# Substitutions in a nanobody against the heme exporter subunit CcmA

The starting design was a 118-residue nanobody that sat against CcmA, the ATP-binding protein of an alphaproteobacterial heme ABC exporter, using all three CDR loops and part of its framework. All structures and binding outcomes here were computed, not measured.

Target sequence: MTDGTKPSAPAVEARDISLRRGGRTIVAGVTFAVNPGDLYLLHGPNGSGKTTLLRALAGFSRPACGSLKRAVGRTILLGYADAVKAAFTAKENIDFWGALYGAAPATVERAISQLRIFPFLNQRTGTLSSGQRRRLALCRVVISRRPIWLLDEPTAGMDAASVATAVDLIAGHCRSGGSAVVATHEALPFAGARTITLADAA

Starting nanobody: QVQLQESGGGLVQAGGSLRLSCAASGYTGSYAFMGWYRQAPGKEREFVAAILLGVILKYADSVKGRFTISRDNAKNTVYLQMNSLKPEDTAVYYCAALPVEDIDTEYWGQGTQVTVSS

Numbering runs sequentially along each chain and follows no antibody scheme. The binder's Leu52 and Leu53 in CDR2 and Ile103 in CDR3 covered a hydrophobic patch including target Phe88, Phe96 and Leu100. Framework residues leaned on the target loop around Val84, while CDR3 reached target Arg55 and Arg140.

## Round 1: leucine 98 to aspartate

Binder Leu98, in CDR3, rested against target Val84. With aspartate there, predicted affinity was higher, and the substitution was carried forward. Asp98 formed a salt bridge with target Lys85, and binder Phe33 shifted from target Val84 and Phe88 onto that lysine. The charge pair probably outweighed the lost packing.

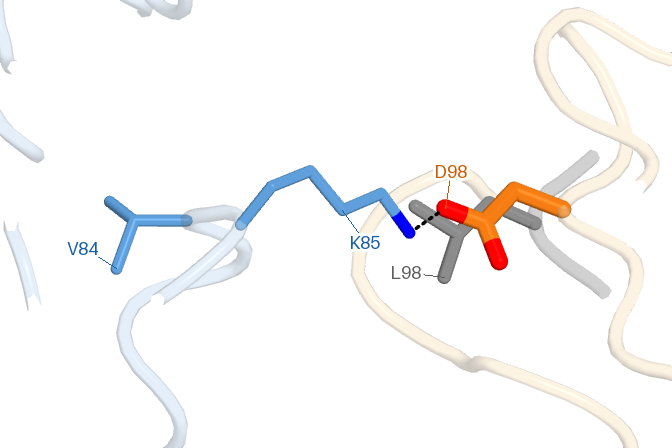
Leucine 98 to aspartate beside target Val84 and Lys85, with the old side chain gray, the new one orange and target residues blue. Throughout, dashed lines are the polar contacts of just the one model drawn; the description keeps to bonds found in a majority of the models.

## Round 2: leucine 53 to methionine

Binder Leu53 lay against Phe96, Ala99 and Leu100 on a target helix. Methionine gave lower predicted affinity than the best design so far. It lost Ala99 while keeping the others, suggesting that a flexible, unbranched chain filled this spot less well.

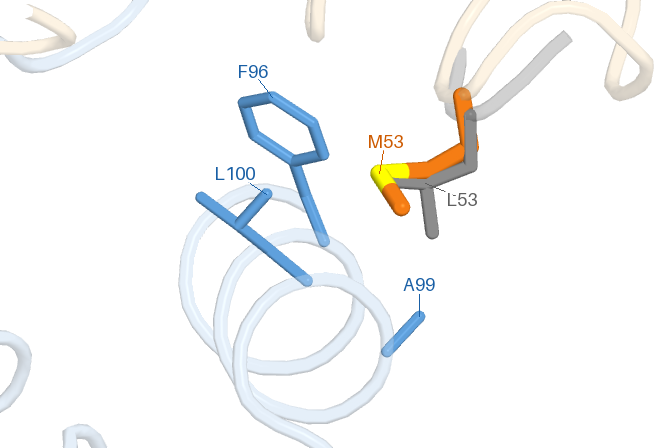
Leucine 53 to methionine, with target Phe96, Ala99 and Leu100.

## Round 3: aspartate 104 to tyrosine

In CDR3, Asp104 hydrogen-bonded to the backbone of target Gly79 and formed a salt bridge with Arg140. Predicted affinity fell with tyrosine. The new residue touched target Leu77, Gly79, Ala81 and Ala83, but the bridge to Arg140 became a hydrogen bond, and binder Ile103 lost target Phe96. Accommodating the ring may have displaced its neighbor.

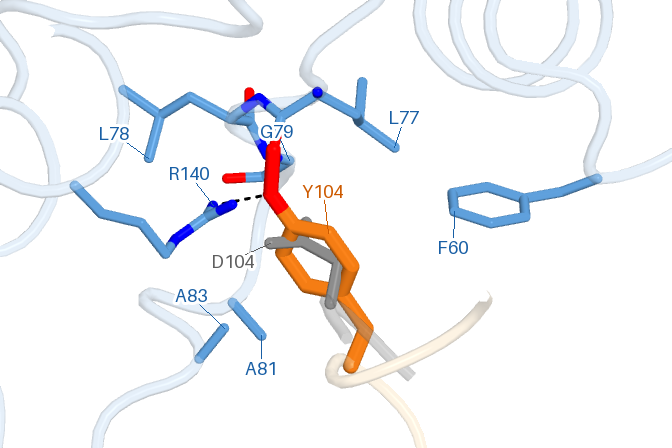
Aspartate 104 to tyrosine, with target residues including Leu77, Gly79 and Arg140.

## Round 4: aspartate 102 to serine

In the best design so far, CDR3's Asp102 paired with target Arg55 and lay against Phe60. Serine left predicted affinity about the same and was not adopted. It kept the Phe60 contact, but its own salt bridge disappeared, as did the one from binder Asp104 to target Arg140. Those pairs apparently added little, perhaps because water competed well for the charges.

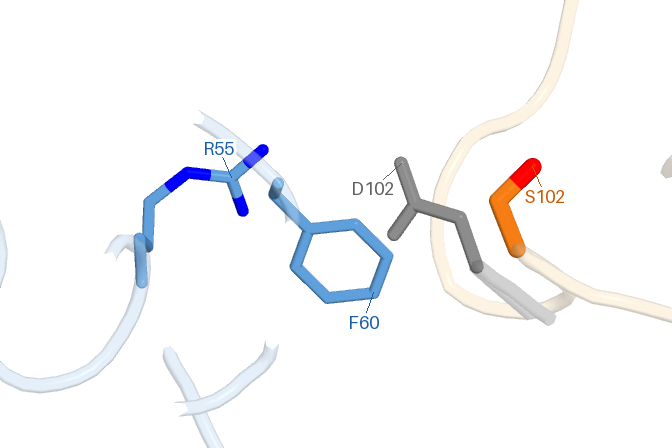
Aspartate 102 to serine, with target Arg55 and Phe60.

## Round 5: aspartate 98 to glutamate and glutamate 101 to glutamine

Binder Asp98 held target Lys85, while Glu101, also in CDR3, only grazed target Phe60. Together the substitutions made predicted affinity much lower. Glu98 still reached Lys85, Gln101 had no lasting contact, and binder Asp102 came off Phe60. Either the longer acid or the missing charge could have been responsible.

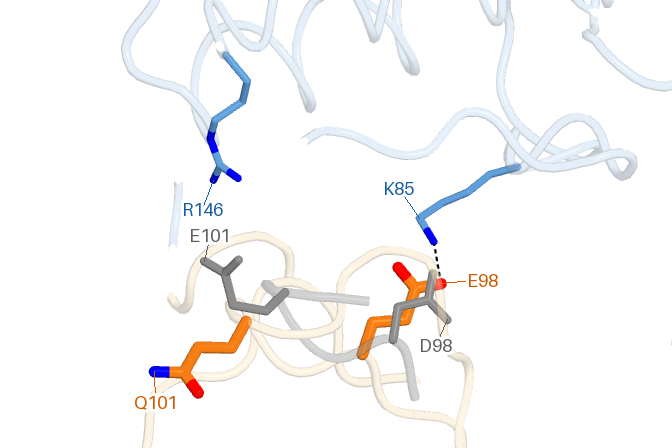
Aspartate 98 to glutamate and glutamate 101 to glutamine, with target Lys85 and Arg146.

## Round 6: leucine 53 to glycine

This substitution removed the binder side chain that met target Phe96, Ala99 and Leu100. Predicted affinity dropped steeply. Gly53 only brushed Phe96, and a regained contact between binder Phe33 and target Phe88 did not compensate. Uncovering the helix's hydrophobic face was the likely cost.

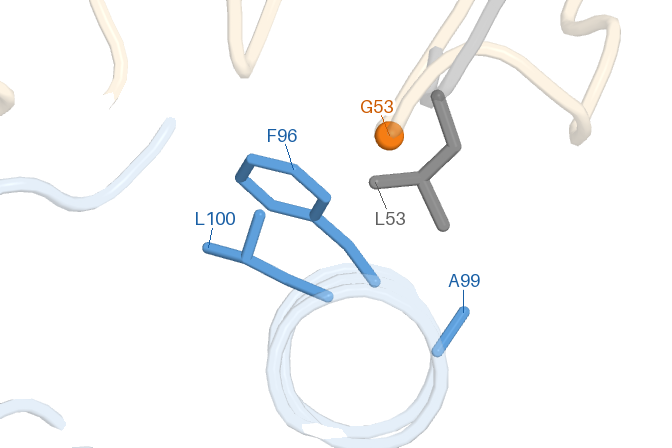
Leucine 53 to glycine, with target Phe96, Ala99 and Leu100.

## Round 7: phenylalanine 33 to glutamate and valine 100 to leucine

Phe33 in CDR1 leaned on target Lys85, and Val100 in CDR3 met the target's Leu100. The variant had far lower predicted affinity. It could not be placed reliably on the target, so there were no new contacts to interpret. A partly buried charge or crowding by the larger leucine were both possible causes.

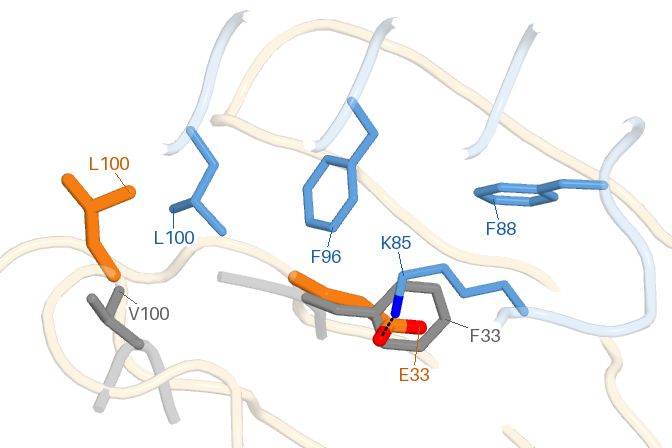
Phenylalanine 33 to glutamate and valine 100 to leucine, with target Lys85, Phe88, Phe96 and Leu100.

## Round 8: glutamate 101 to leucine

Binder Glu101, with its glancing contact to target Phe60, was now changed alone. Predicted affinity was lower with leucine, which touched Phe60 just as faintly. The contacts did not explain the loss.

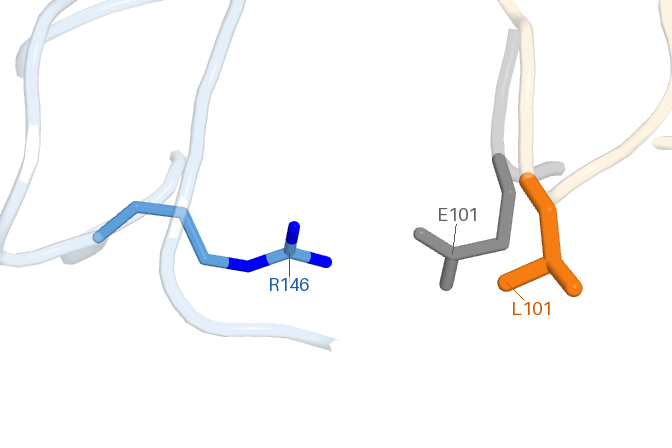
Glutamate 101 to leucine, with target Arg146.

## Round 9: lysine 58 to tyrosine and aspartate 104 to tyrosine

Lys58 in CDR2 lay along target Phe88 and paired with Glu92, while binder Asp104 held target Gly79 and Arg140. The two tyrosines lowered predicted affinity. Tyr58 lost Phe88 and scarcely reached Glu92. Tyr104 again traded its salt bridge for a hydrogen bond, and binder Ile103 again left target Phe96. Since Tyr104 had been unfavorable alone, the part played by Tyr58 remained uncertain.

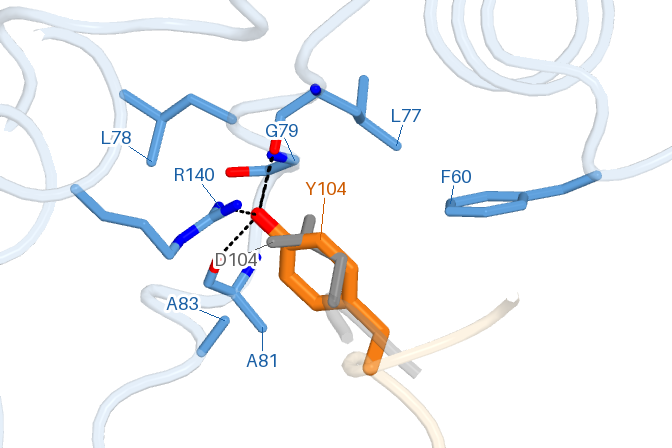
Aspartate 104 to tyrosine, with target residues including Gly79, Ala81, Ala83 and Arg140.

## Round 10: leucine 52 to glycine and leucine 53 to aspartate

Between them, these CDR2 leucines covered target Phe88, Phe96, Ala99 and Leu100. Replacing both sent predicted affinity far lower, and no dependable binding arrangement emerged. Removing one side chain and charging the other probably left the hydrophobic patch without a suitable partner.

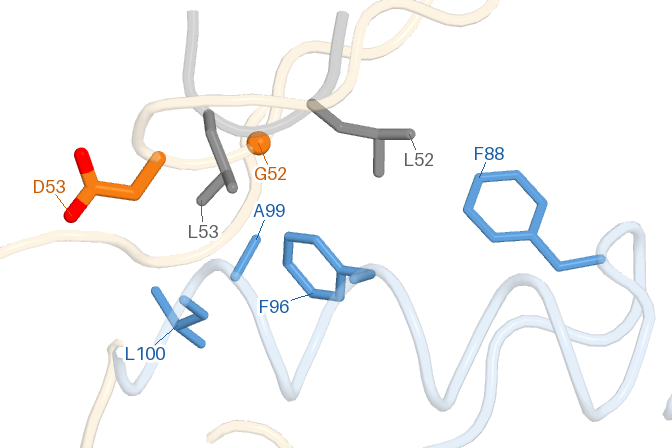
Leucine 52 to glycine and leucine 53 to aspartate, with target Phe88, Phe96, Ala99 and Leu100.

## Round 11: aspartate 104 to glutamate

Binder Asp104, which linked the target's Gly79 backbone and Arg140, was lengthened by one methylene. Predicted affinity rose, and Glu104 joined Asp98 in the best design so far. Glutamate kept both polar interactions and also settled against target Leu78, Asp82, Ala83 and Arg140, while binder Ile103 gained Ala83. The extra reach seemed to allow a closer fit without tyrosine's bulk.

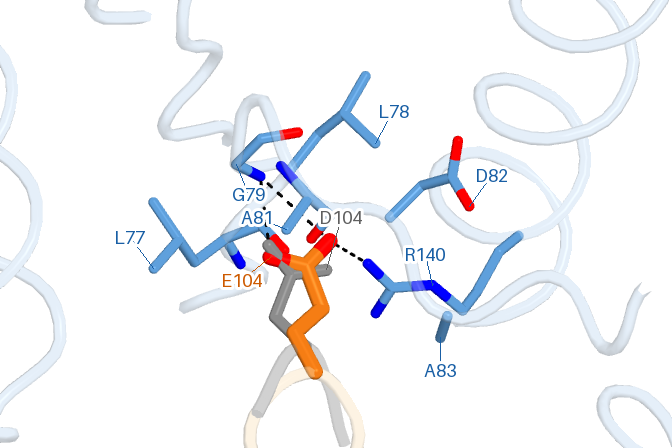
Aspartate 104 to glutamate, with target residues including Leu78, Gly79, Asp82, Ala83 and Arg140.

## Round 12: glutamate 104 to alanine

Binder Glu104, nestled between the target's Gly79 loop and Arg140, was cut back to a methyl group. Predicted affinity was essentially unchanged, and glutamate stayed. Ala104 touched only target Ala81 and Ala83, binder Asp102 lost its bridge to target Arg55, and binder Ile103 left Arg140. A charge at 104 thus appeared dispensable, perhaps because alanine avoided the cost of stripping water from an acid.

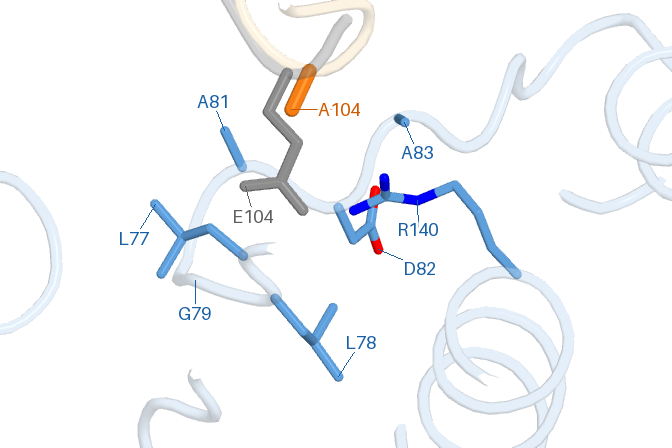
Glutamate 104 to alanine, with target residues including Ala81, Ala83 and Arg140.

## Round 13: leucine 53 to isoleucine and aspartate 102 to serine

Binder Leu53 sat on target Phe96, Ala99 and Leu100, and binder Asp102 engaged target Arg55 and Phe60. This combination came out lower in predicted affinity. Ile53 kept leucine's partners, Ser102 lost the salt bridge, and binder Glu104 lost target Asp82, although binder Ala32 gained target Leu100. Serine's earlier neutrality pointed toward isoleucine's different branching, but that test had preceded Glu104, so the inference was tentative.

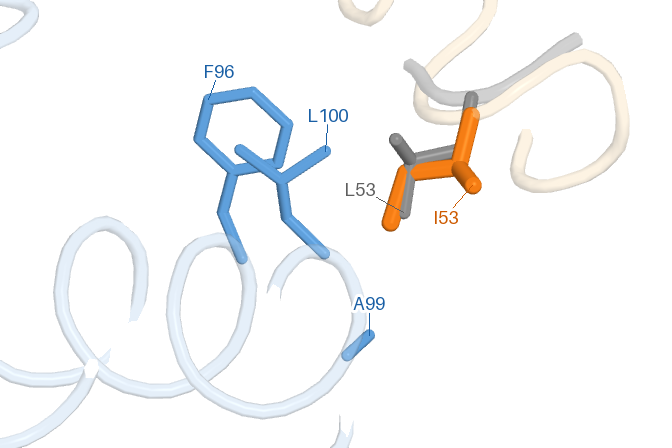
Leucine 53 to isoleucine, with target Phe96, Ala99 and Leu100.

## Round 14: glutamate 101 to methionine

Binder Glu101 still only skimmed target Phe60. With methionine, predicted affinity was much lower. Met101 made the same marginal contact, but binder Ile103 lost target Ala83 and binder Glu104 lost target Asp82. Every replacement at 101 had removed a negative charge, so the acid may have supported CDR3's shape or attracted the target from a distance.

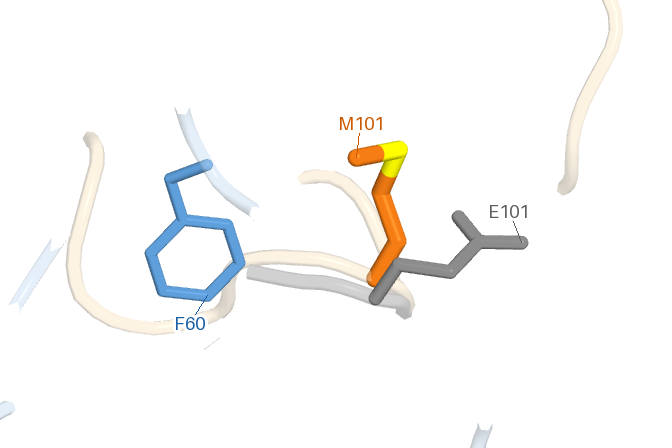
Glutamate 101 to methionine, with target Phe60.

## Round 15: tyrosine 31 to phenylalanine and valine 100 to threonine

Tyr31 in CDR1 had no persistent target contact, and binder Val100 rested on target Leu100. The pair raised predicted affinity, and both were kept. Phe31 likewise made no lasting contact, and Thr100 only grazed Leu100. The contacts did not account for the gain, and neither substitution could be credited alone.

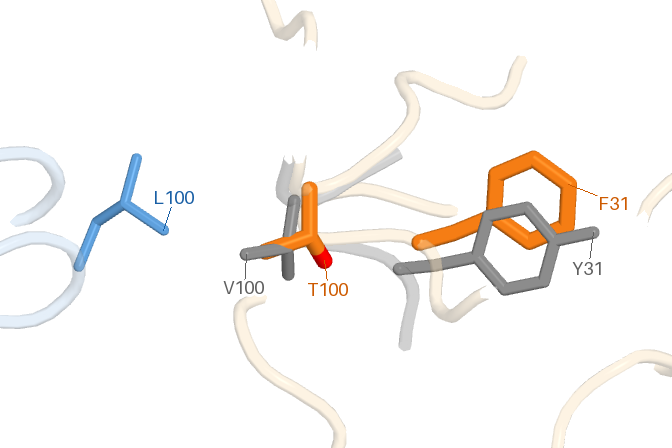
Tyrosine 31 to phenylalanine and valine 100 to threonine, with target Leu100.

## Round 16: leucine 53 to tyrosine

An aromatic ring replaced binder Leu53 against target Phe96, Ala99 and Leu100. Predicted affinity fell sharply. Tyr53 kept Ala99 and Leu100 but lost Phe96, and CDR3 gave up contacts with target Ala81, Asp82 and Ala83. The ring may have been too large to fit without shifting the binder.

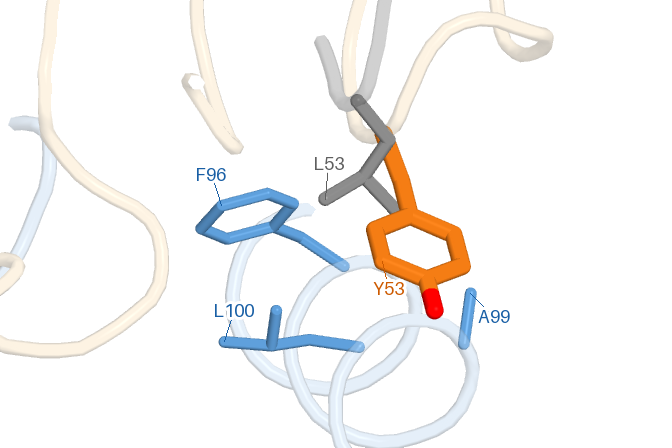
Leucine 53 to tyrosine, with target Phe96, Ala99 and Leu100.

## The resulting design and what the target favored

The best design overall came from round 15 and had much higher predicted affinity than the start. It carried tyrosine 31 to phenylalanine, leucine 98 to aspartate, valine 100 to threonine and aspartate 104 to glutamate.

Final nanobody: QVQLQESGGGLVQAGGSLRLSCAASGYTGSFAFMGWYRQAPGKEREFVAAILLGVILKYADSVKGRFTISRDNAKNTVYLQMNSLKPEDTAVYYCAADPTEDIETEYWGQGTQVTVSS

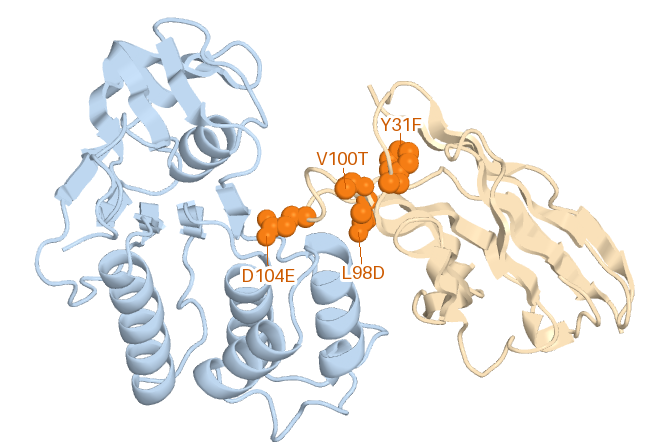
The final complex, with the target pale blue, the binder pale orange and side chains that differ from the start as orange spheres.

The predictions favored a hydrophobic CDR2 and an acidic CDR3. Binder Leu52, Leu53 and Ile103 covered the target's patch around Phe88, Phe96 and Leu100, and every variant lacking leucine at 53 fared worse. In CDR3, they favored aspartate at 98 opposite target Lys85, and glutamate at 101 despite its scant contact. At 104, glutamate surpassed aspartate and alanine did about as well as glutamate, so fit seemed to matter more than charge. The salt bridge from 102 also appeared optional, while binder Phe31 and Thr100 were supported only as a pair.

The predictions argued against shrinking, enlarging or reshaping binder Leu53, removing the charge at 101, or putting tyrosine at 104. They also disfavored stripping both CDR2 leucines and combining glutamate at 33 with leucine at 100.